# A nanobody against a lettuce cupin domain

The surface this nanobody covers is a stretch of β-strands and neighbouring loops, where aromatic side chains lie among polar ones. It belongs to an (S)-ureidoglycine aminohydrolase cupin domain-containing protein from Lactuca.

Target sequence: MASLIISPPLISSSKRTKPEFKTSHSSTHGGGMIISMQRPLEEIYSIRVEKNVSKERLSELGVSKWSTWKTGKCNVPWDWHVDQLVYIEEGEVRVVPEGSERHMSFVAGDLVRYPKWFEADLWFNGYYQERYSFRAYGDD

Starting binder: EVQLVESGGGQVETGGSLRLSCQASGSTSSINDMAWFRQRPGKEREFVATISRDGDDITYGSSVKGRFTISRDNAKSTVYLQMNSLKPEDTAVYYCYAVLLFGESWGQGTQVTVSS

The predicted pose of the binder on its target:
């Protein structure tokens, strides 16, 4: 259950630069509507997400062989030392990148790839179950 | 709390083989995945291989795939790295790594030196 490890290693990760995110805004002018949207956190932090993943896709990836992790309501900090694929079987995780005021939410049926060096607080508001597998950089 | 101790490092000629072992002690029932990382001279620590608790999910770094084999023996709380067809660029400190139910553990490393 690597994705939910709460203790960082004694050996420091390389320094990473987090994108500075400016406030989002919406505006309306001229009788029309212009909507300004913040960049998705997934783009900023290079989080790859596939929604509502098919059983065929899961079979191709070999998800049935992956490690399982389960938890109830909790909050844990996390630091990835290697890319990790995570398939969420039940529940929701809220992912707050270090230094961010915003979060991403991933739910049952999502396949998420967290990149090496990503750091975040993970929030679970109830029962949660995932399968995960580590991946070398560039593997999909 | 889990301690990891690597062994089997040493010096070997190009094309040779070595087998690394990493034995876990302490709260070993909390160990899930186990892995090997390495740090080559002047480089950042890099992923080598990982193996799931049941041994069913195994992943390799691209530079070692086909030459290295990870395996584990849960009865002995031990993970192995069989390194074949060794090259000078495999010279590194090799670190054992364990994923726990909550947290992680690292070994202190073992030196592997591959000579021409």
């Amino acid at each position: 259950m690597a994705s939910l490890i709460i203790s960082p290693p004694l050996i420091s990760s390389s320094k990473r630069t987090k994108p500075e995110f400016k406030t989002s805004h919406s505006s309306t002018h001229g009788g029309g509507m212009i909507i300004s949207m913040q960049r998705p956190l997934e783009e900023i932090y290079s989080i790859r997400v596939e929604k509502n993943v098919s059983k065929e896709r899961l079979s191709e990836l070999g998800v049935s062989k992956w490690s399982t992790w389960k938890t109830g309501k909790c909050n844990v900090p996390w630091d990835w030392h290697v890319d990790q694929l995570v398939y969420i079987e039940e529940g929701e995780v809220r992912v707050v990148p270090e230094g961010s005021e915003r979060h991403m939410s991933f739910v049952a049926g999502d396949l998420v790839r967290y990149p090496k060096w990503f750091e975040a607080d993970l929030w679970f508001n109830g029962y949660y179950q995932e399968r995960y597998s580590f991946r070398a950089y560039g593997d999909d | 709390e889990v301690q990891l101790v690597e062994s089997g490092g040493g010096q070997v000629e190009t094309g040779g083989s070595l087998r690394l072992s990493c034995q876990a002690s302490g709260s070993t029932s909390s160990i899930n995945d186990m892995a090997w990382f390495r740090q080559r001279p002047g480089k950042e620590r890099e992923f080598v291989a990982t193996i799931s608790r049941d041994g069913d999910d195994i992943t390799y770094g691209s530079s070692v795939k086909g030459r290295f084999t990870i395996s584990r023996d849960n009865a002995k709380s031990t993970v192995y790295l069989q390194m074949n067809s060794l090259k000078p660029e495999d010279t590194a400190v090799y670190y054992c790594y364990a994923v726990l139910l909550f947290g992680e553990s690292w070994g202190q490393g073992t030196q592997v030196t591959v000579s021409s």

Every structure and every effect on binding here comes from computation, not experiment. Residues are numbered sequentially along each chain, without an antibody scheme. Each round mutates the working design, the best binder so far.

## N32E

What does N32E do to affinity for the target? It reduces predicted affinity. In the binder's CDR1, N32 hydrogen-bonds to target Y132, which glutamate only grazes. The binder shifts, its E44 meeting target W117 while its T59 stops packing against target F134. Trading a bonded amide for a longer, charged side chain may be the cost.

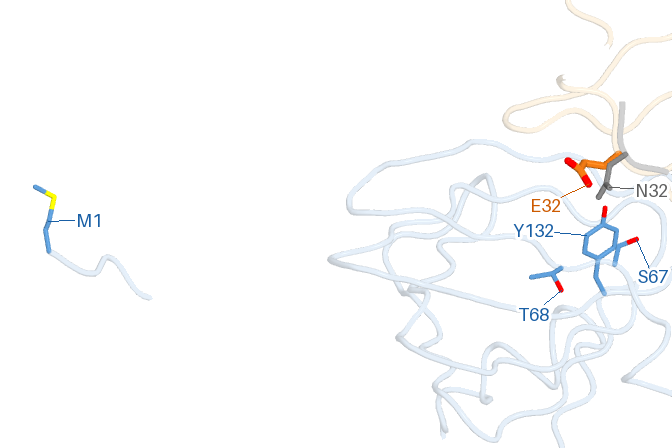
N32E near target S67, T68 and Y132, with the old side chain gray, the new one orange and target residues blue. Only one of the repeated predictions is pictured each time, with dashes for its possible hydrogen bonds; the description keeps to bonds found in a majority of the models.

## D56Q+E104M

Is D56Q+E104M expected to increase affinity? No, a decrease is expected. CDR2 position 56 rests against target K65 either way. In CDR3, methionine reaches target W78 but gives up glutamate's contacts with target I5 and P9 and its hydrogen bond to H81. That exchange seems the likelier cause, though neither mutation is tested alone.

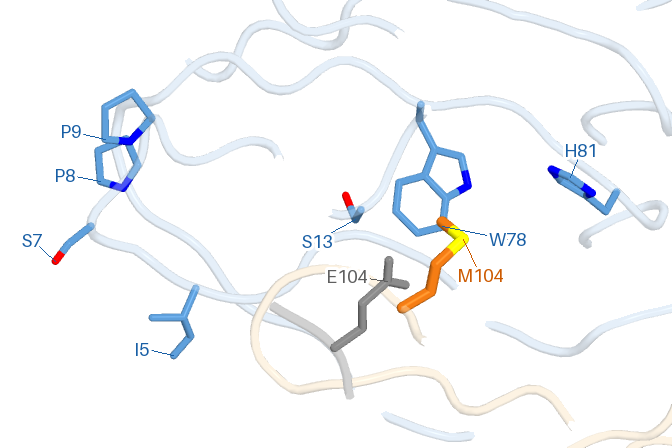
E104M among target I5, P9, W78 and H81.

## D57E+L100A

Is D57E+L100A worth pursuing? No, it is predicted to bind worse. Binder D57 lies against target W66 and hydrogen-bonds to S133; glutamate, one carbon longer, keeps neither contact. CDR3 position 100 remains peripheral. The binder moves and loses hydrogen bonds to target Y132 and K116, suggesting that preserving charge is not enough.

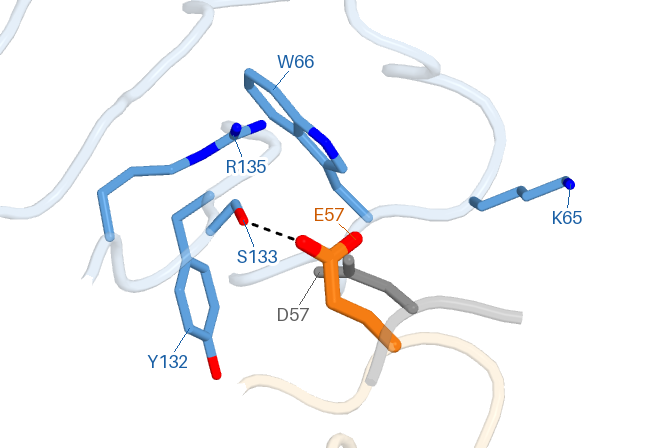
D57E beside target K65, W66 and S133.

## D33I+D57Y

Does D33I+D57Y weaken the binder? Yes, predicted binding is far weaker. In CDR1, D33 hydrogen-bonds to target S67 and Y132 and sits against Y132 and F134. Isoleucine cannot supply those bonds, and tyrosine replaces the small acid bonded to target S133. No reliable arrangement of the complex emerges, so the new contacts are unknown.

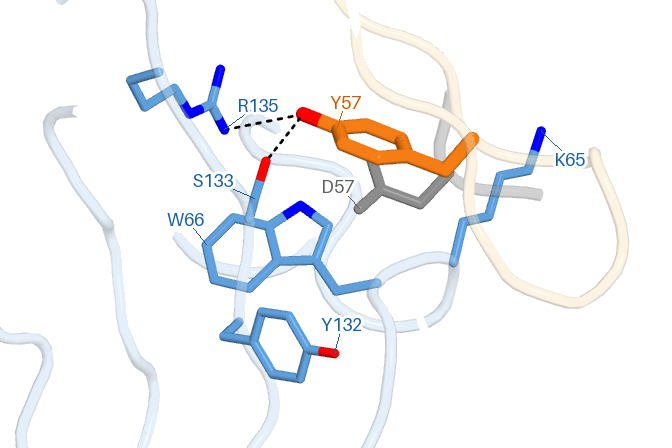
D57Y with target K65, W66, S133 and R135.

## D33W+D56L

Is it fair to say that D33W+D56L outperforms the working design? No, it falls far short in the prediction. Both binder acids become hydrophobic: one bonded to target S67 and Y132, the other beside target K65. Tryptophan may be too bulky, but the binder's placement is too uncertain to tell.

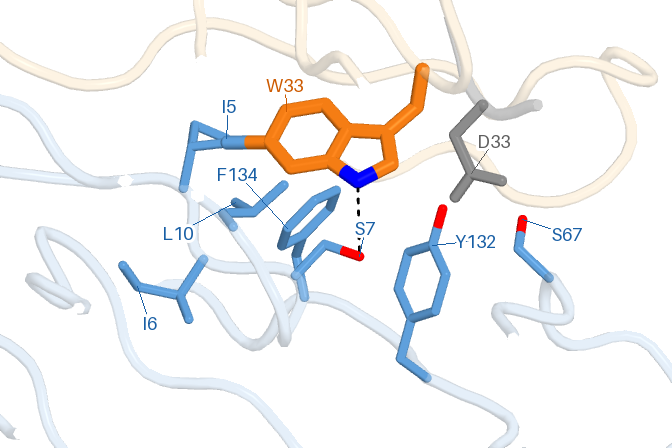
D33W near target S67, Y132 and F134.

## L101P

What does L101P do to affinity? It raises computed affinity. This CDR3 leucine only brushes target W69, whereas with proline the backbone hydrogen-bonds to it. Proline restricts backbone rotation and may hold the loop where its carbonyl can accept that bond. L101P joins the working design as its first change.

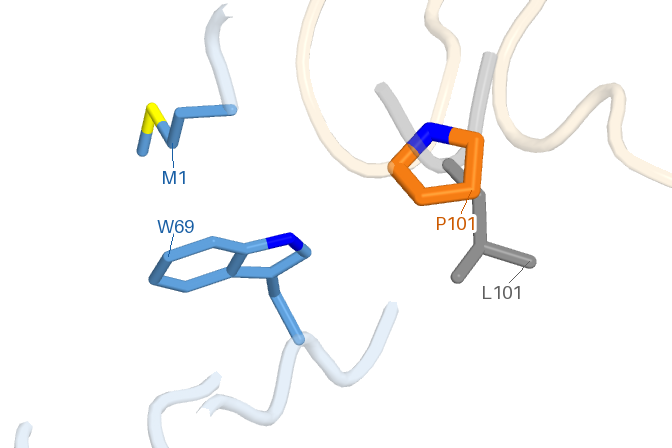
L101P beside target M1 and W69.

## N32I+Y97F

Should N32I+Y97F increase affinity? No, a drop is expected. Isoleucine lacks the amide with which binder N32 bonds to target Y132. In CDR3, Y97 skims target W78, while phenylalanine finds no lasting partner. The binder shifts, and either missing polar group could contribute.

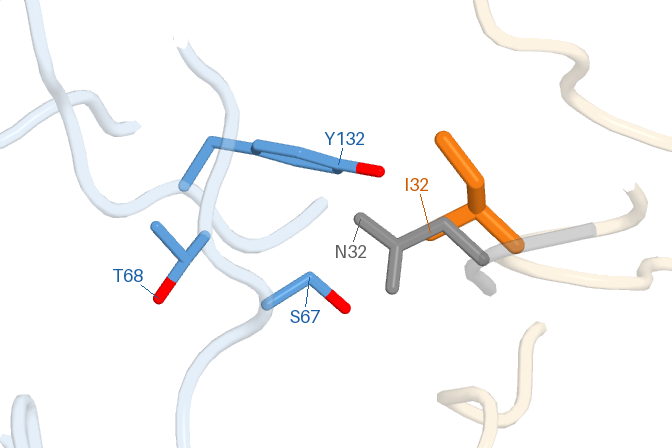
N32I near target S67, T68 and Y132.

## F102P

Is F102P worth keeping? No, modelled binding is much worse. The ring of binder F102 now lies against target W69, T71 and V76; proline scarcely reaches W69 and V76. As the binder moves, its P101 still touches target W69 but loses the hydrogen bond, and its R45 loses the bond to target K116. This CDR3 position apparently needs a broad side chain.

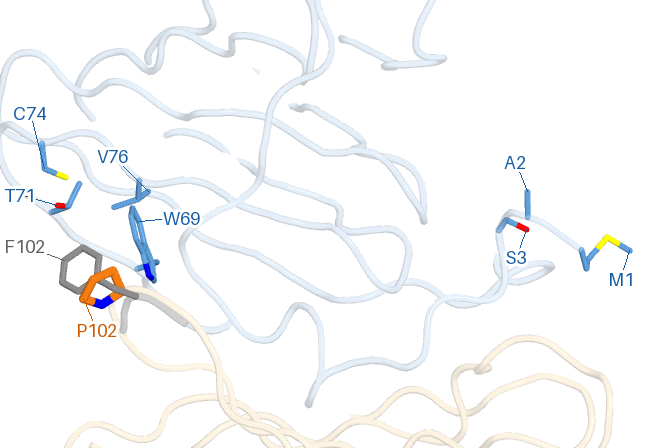
F102P with target W69, T71, C74 and V76.

## D56E+F102Y

Does D56E+F102Y make a weaker binder? No, a stronger one is predicted. Tyrosine keeps the ring's packing against target W69, T71 and V76, adds contact with R16, and hydrogen-bonds to T71. Binder position 56 only grazes target K65 before and after. The new hydroxyl is a plausible explanation, although its effect is not isolated. Both mutations are carried forward.

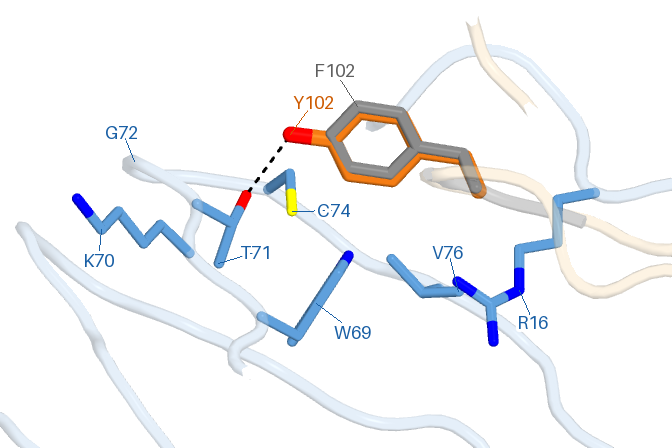
F102Y among target R16, W69, T71 and V76.

## Y102R

Does Y102R outperform the working design? No, its computed binding is far poorer. Arginine touches target C74 but surrenders tyrosine's contacts with target R16, W69, T71 and V76, including the hydrogen bond. A flexible, charged chain seems a poor substitute for a ring here.

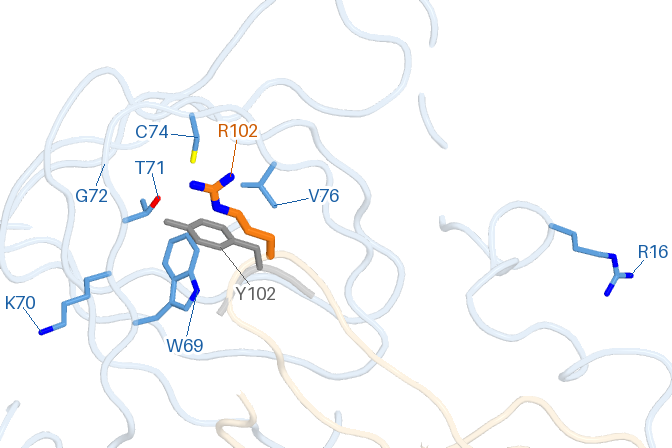
Y102R with target R16, W69, T71, C74 and V76.

## Y102G+E104H

What does Y102G+E104H do to affinity? It sharply reduces predicted affinity. Glycine removes the binder's ring and its bond to target T71. At binder position 104, histidine lies against target W78 and bonds to D79 instead of H81. The binder resettles with new bonds to target S67 and W69, but these apparently cannot compensate.

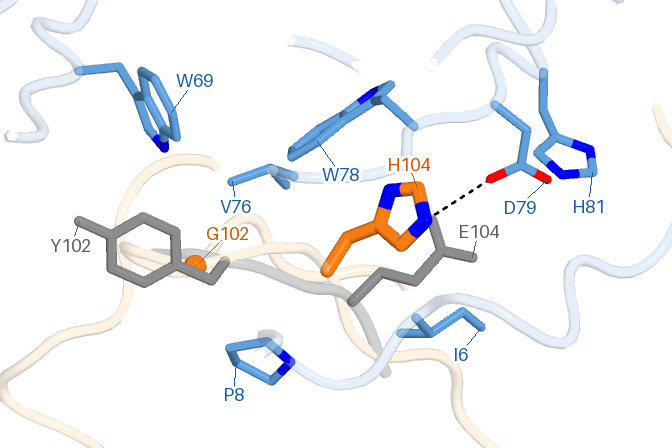
Y102G+E104H near target W69, V76, W78, D79 and H81.

## Y102Q

Is Y102Q expected to increase affinity? No, a large decrease is expected. Glutamine can form hydrogen bonds, yet makes no stable contact in tyrosine's place. The binder shifts, gaining packing against target K65 but losing bonds to target K116 and H81. Polarity without the ring appears insufficient.

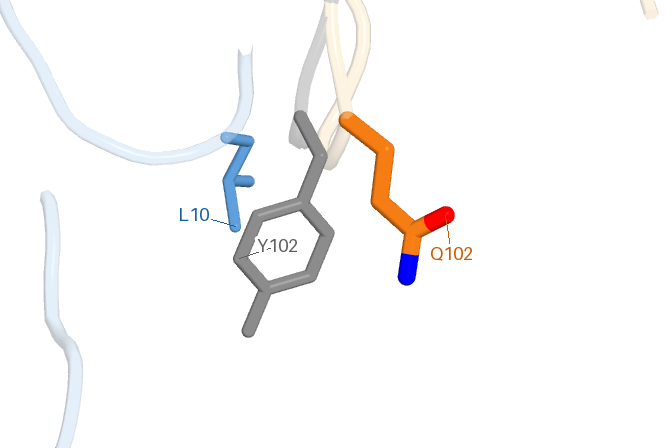
Y102Q with target L10, the old binder overlaid on the new pose.

## Y102D+G103N

Is Y102D+G103N worth pursuing? No, it is predicted to bind far worse. Aspartate leaves tyrosine's patch and merely brushes target I5 and I6. Asparagine loses glycine's faint contacts with target R16 and W78, and the binder moves. The result fits the other losses of this ring, though G103N may share the blame.

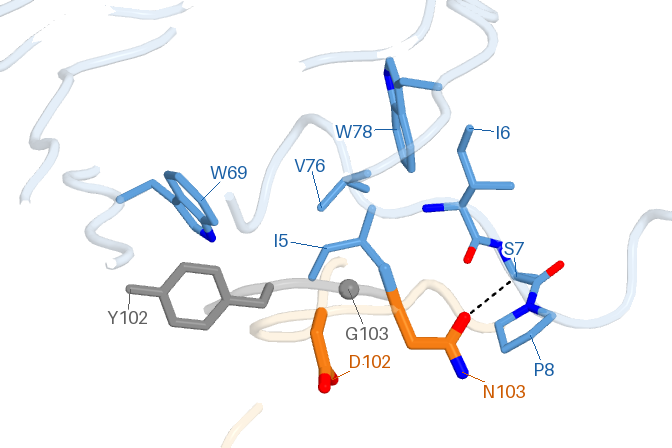
Y102D+G103N near target I5, I6, W69, V76 and W78.

## N32L+D57V

Does N32L+D57V weaken binding? Yes, greatly, in the prediction. These hydrophobic side chains cannot reproduce the bonds from binder N32 to target Y132 and binder D57 to target S133. Valine meets target K65 instead of W66. The binder's shift also pulls its Y102 off target W69 and V76 and breaks the T71 bond, so the disruption reaches an unmutated loop.

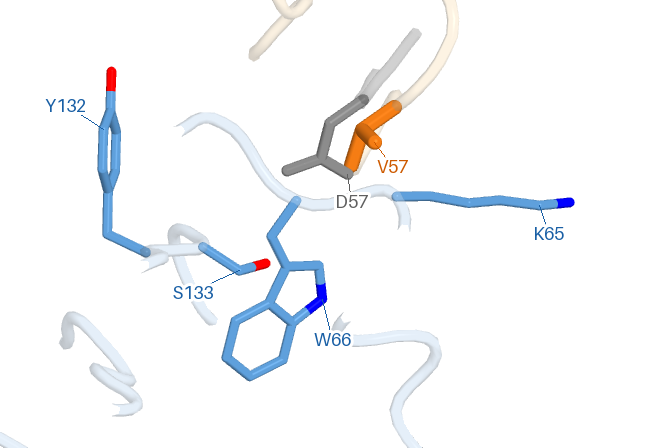
D57V beside target K65, W66, Y132 and S133.

## V99L+G103S

Can V99L+G103S be said to outperform the working design? Yes, it is predicted to bind better. In CDR3, valine rests only against target F134, while the longer leucine spans W78, Y132 and F134, probably filling the space between these rings more fully. Binder S103 hardly touches target W78. The binder shifts and its N32 loses the bond to target Y132, so that bond appears dispensable here. Both mutations stay, with their separate contributions unresolved.

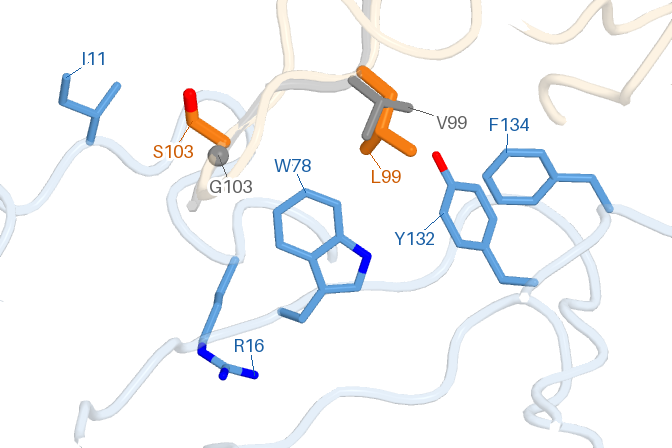
V99L+G103S among target R16, W78, Y132 and F134.

## S103M+S105N

What does S103M+S105N do to affinity? It leaves predicted affinity about the same. Binder position 103 still only skims target W78, and position 105 has no steady partner either way. Both CDR3 sites seem peripheral, and the working design keeps its serines.

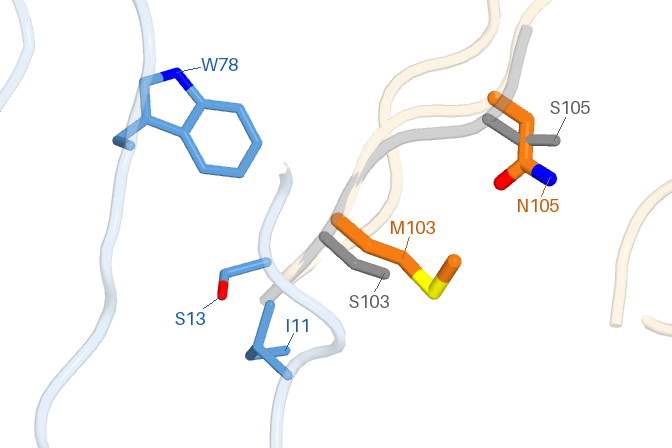
S103M+S105N near target I11, S13 and W78.

## S52G+L99I

Is S52G+L99I expected to raise affinity? No, it is expected to lower it. CDR2 position 52 stays in marginal contact with target S67. Isoleucine keeps target F134 but loses W78 and Y132, although the shifted binder regains its N32 hydrogen bond. Like valine, isoleucine branches near the backbone, so shape may matter more than size; an effect of S52G cannot be excluded.

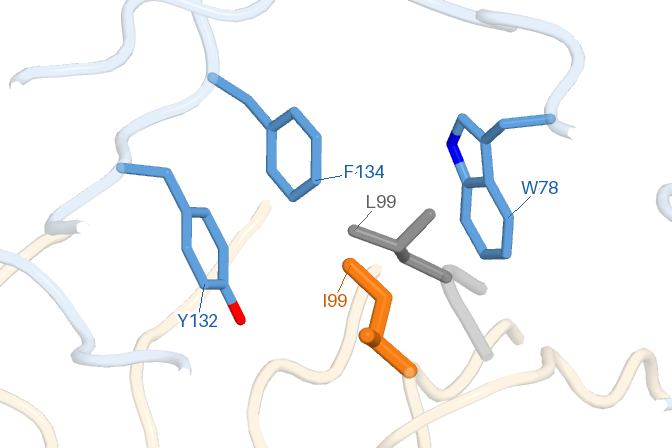
L99I among target W78, Y132 and F134.

## D33Y+E56H

Is D33Y+E56H worth keeping? No, modelled binding is worse. Tyrosine fits against target S67, Y132 and F134, but exchanges aspartate's hydrogen bonds for one to the Y132 backbone. Histidine loosens the contact with target K65, whose positive charge should suit glutamate better. The binder shifts, and either mutation could be responsible.

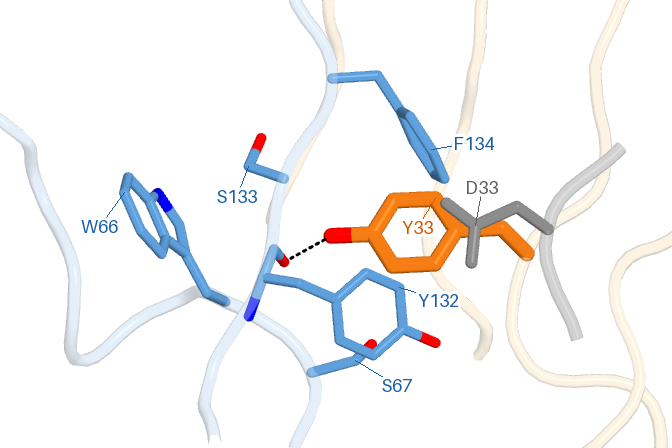
D33Y near target S67, Y132 and F134.

## D56E+V99L+L101P+F102Y+G103S

The best design carries these five mutations and is predicted to bind far better than the start, with a confidently modelled interface.

Final binder: EVQLVESGGGQVETGGSLRLSCQASGSTSSINDMAWFRQRPGKEREFVATISRDGEDITYGSSVKGRFTISRDNAKSTVYLQMNSLKPEDTAVYYCYALLPYSESWGQGTQVTVSS

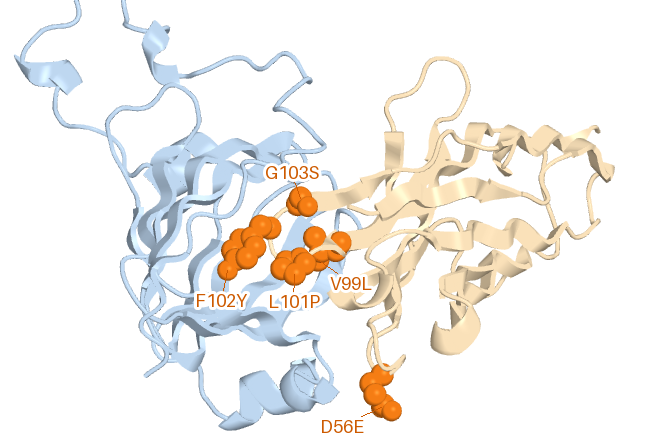
The final complex, with the target pale blue, the binder pale orange and side chains that differ from the start as orange spheres.

## What this target wants

The predictions favor a CDR3 fitted to the target's aromatic residues: leucine at binder position 99 between target W78, Y132 and F134, proline at 101 with its backbone bonded to target W69, and an aromatic ring at 102, where tyrosine also bonds to target T71.

Around these, they favor keeping the binder's hydrogen-bonding acids: D33 for target S67 and Y132, D57 for target S133, and E104 for target H81, although this evidence comes from paired mutations. The binder's framework residues F37, E44, R45, F47 and W106 add contacts that no mutation tests, while its positions 103 and 105 appear more tolerant.

Above all, the predictions argue against removing the aromatic ring at binder position 102. They also disfavor the variants that put a β-branched residue at 99, glutamate at 32, or hydrophobic side chains in place of the hydrogen-bonding residues of CDR1 and CDR2.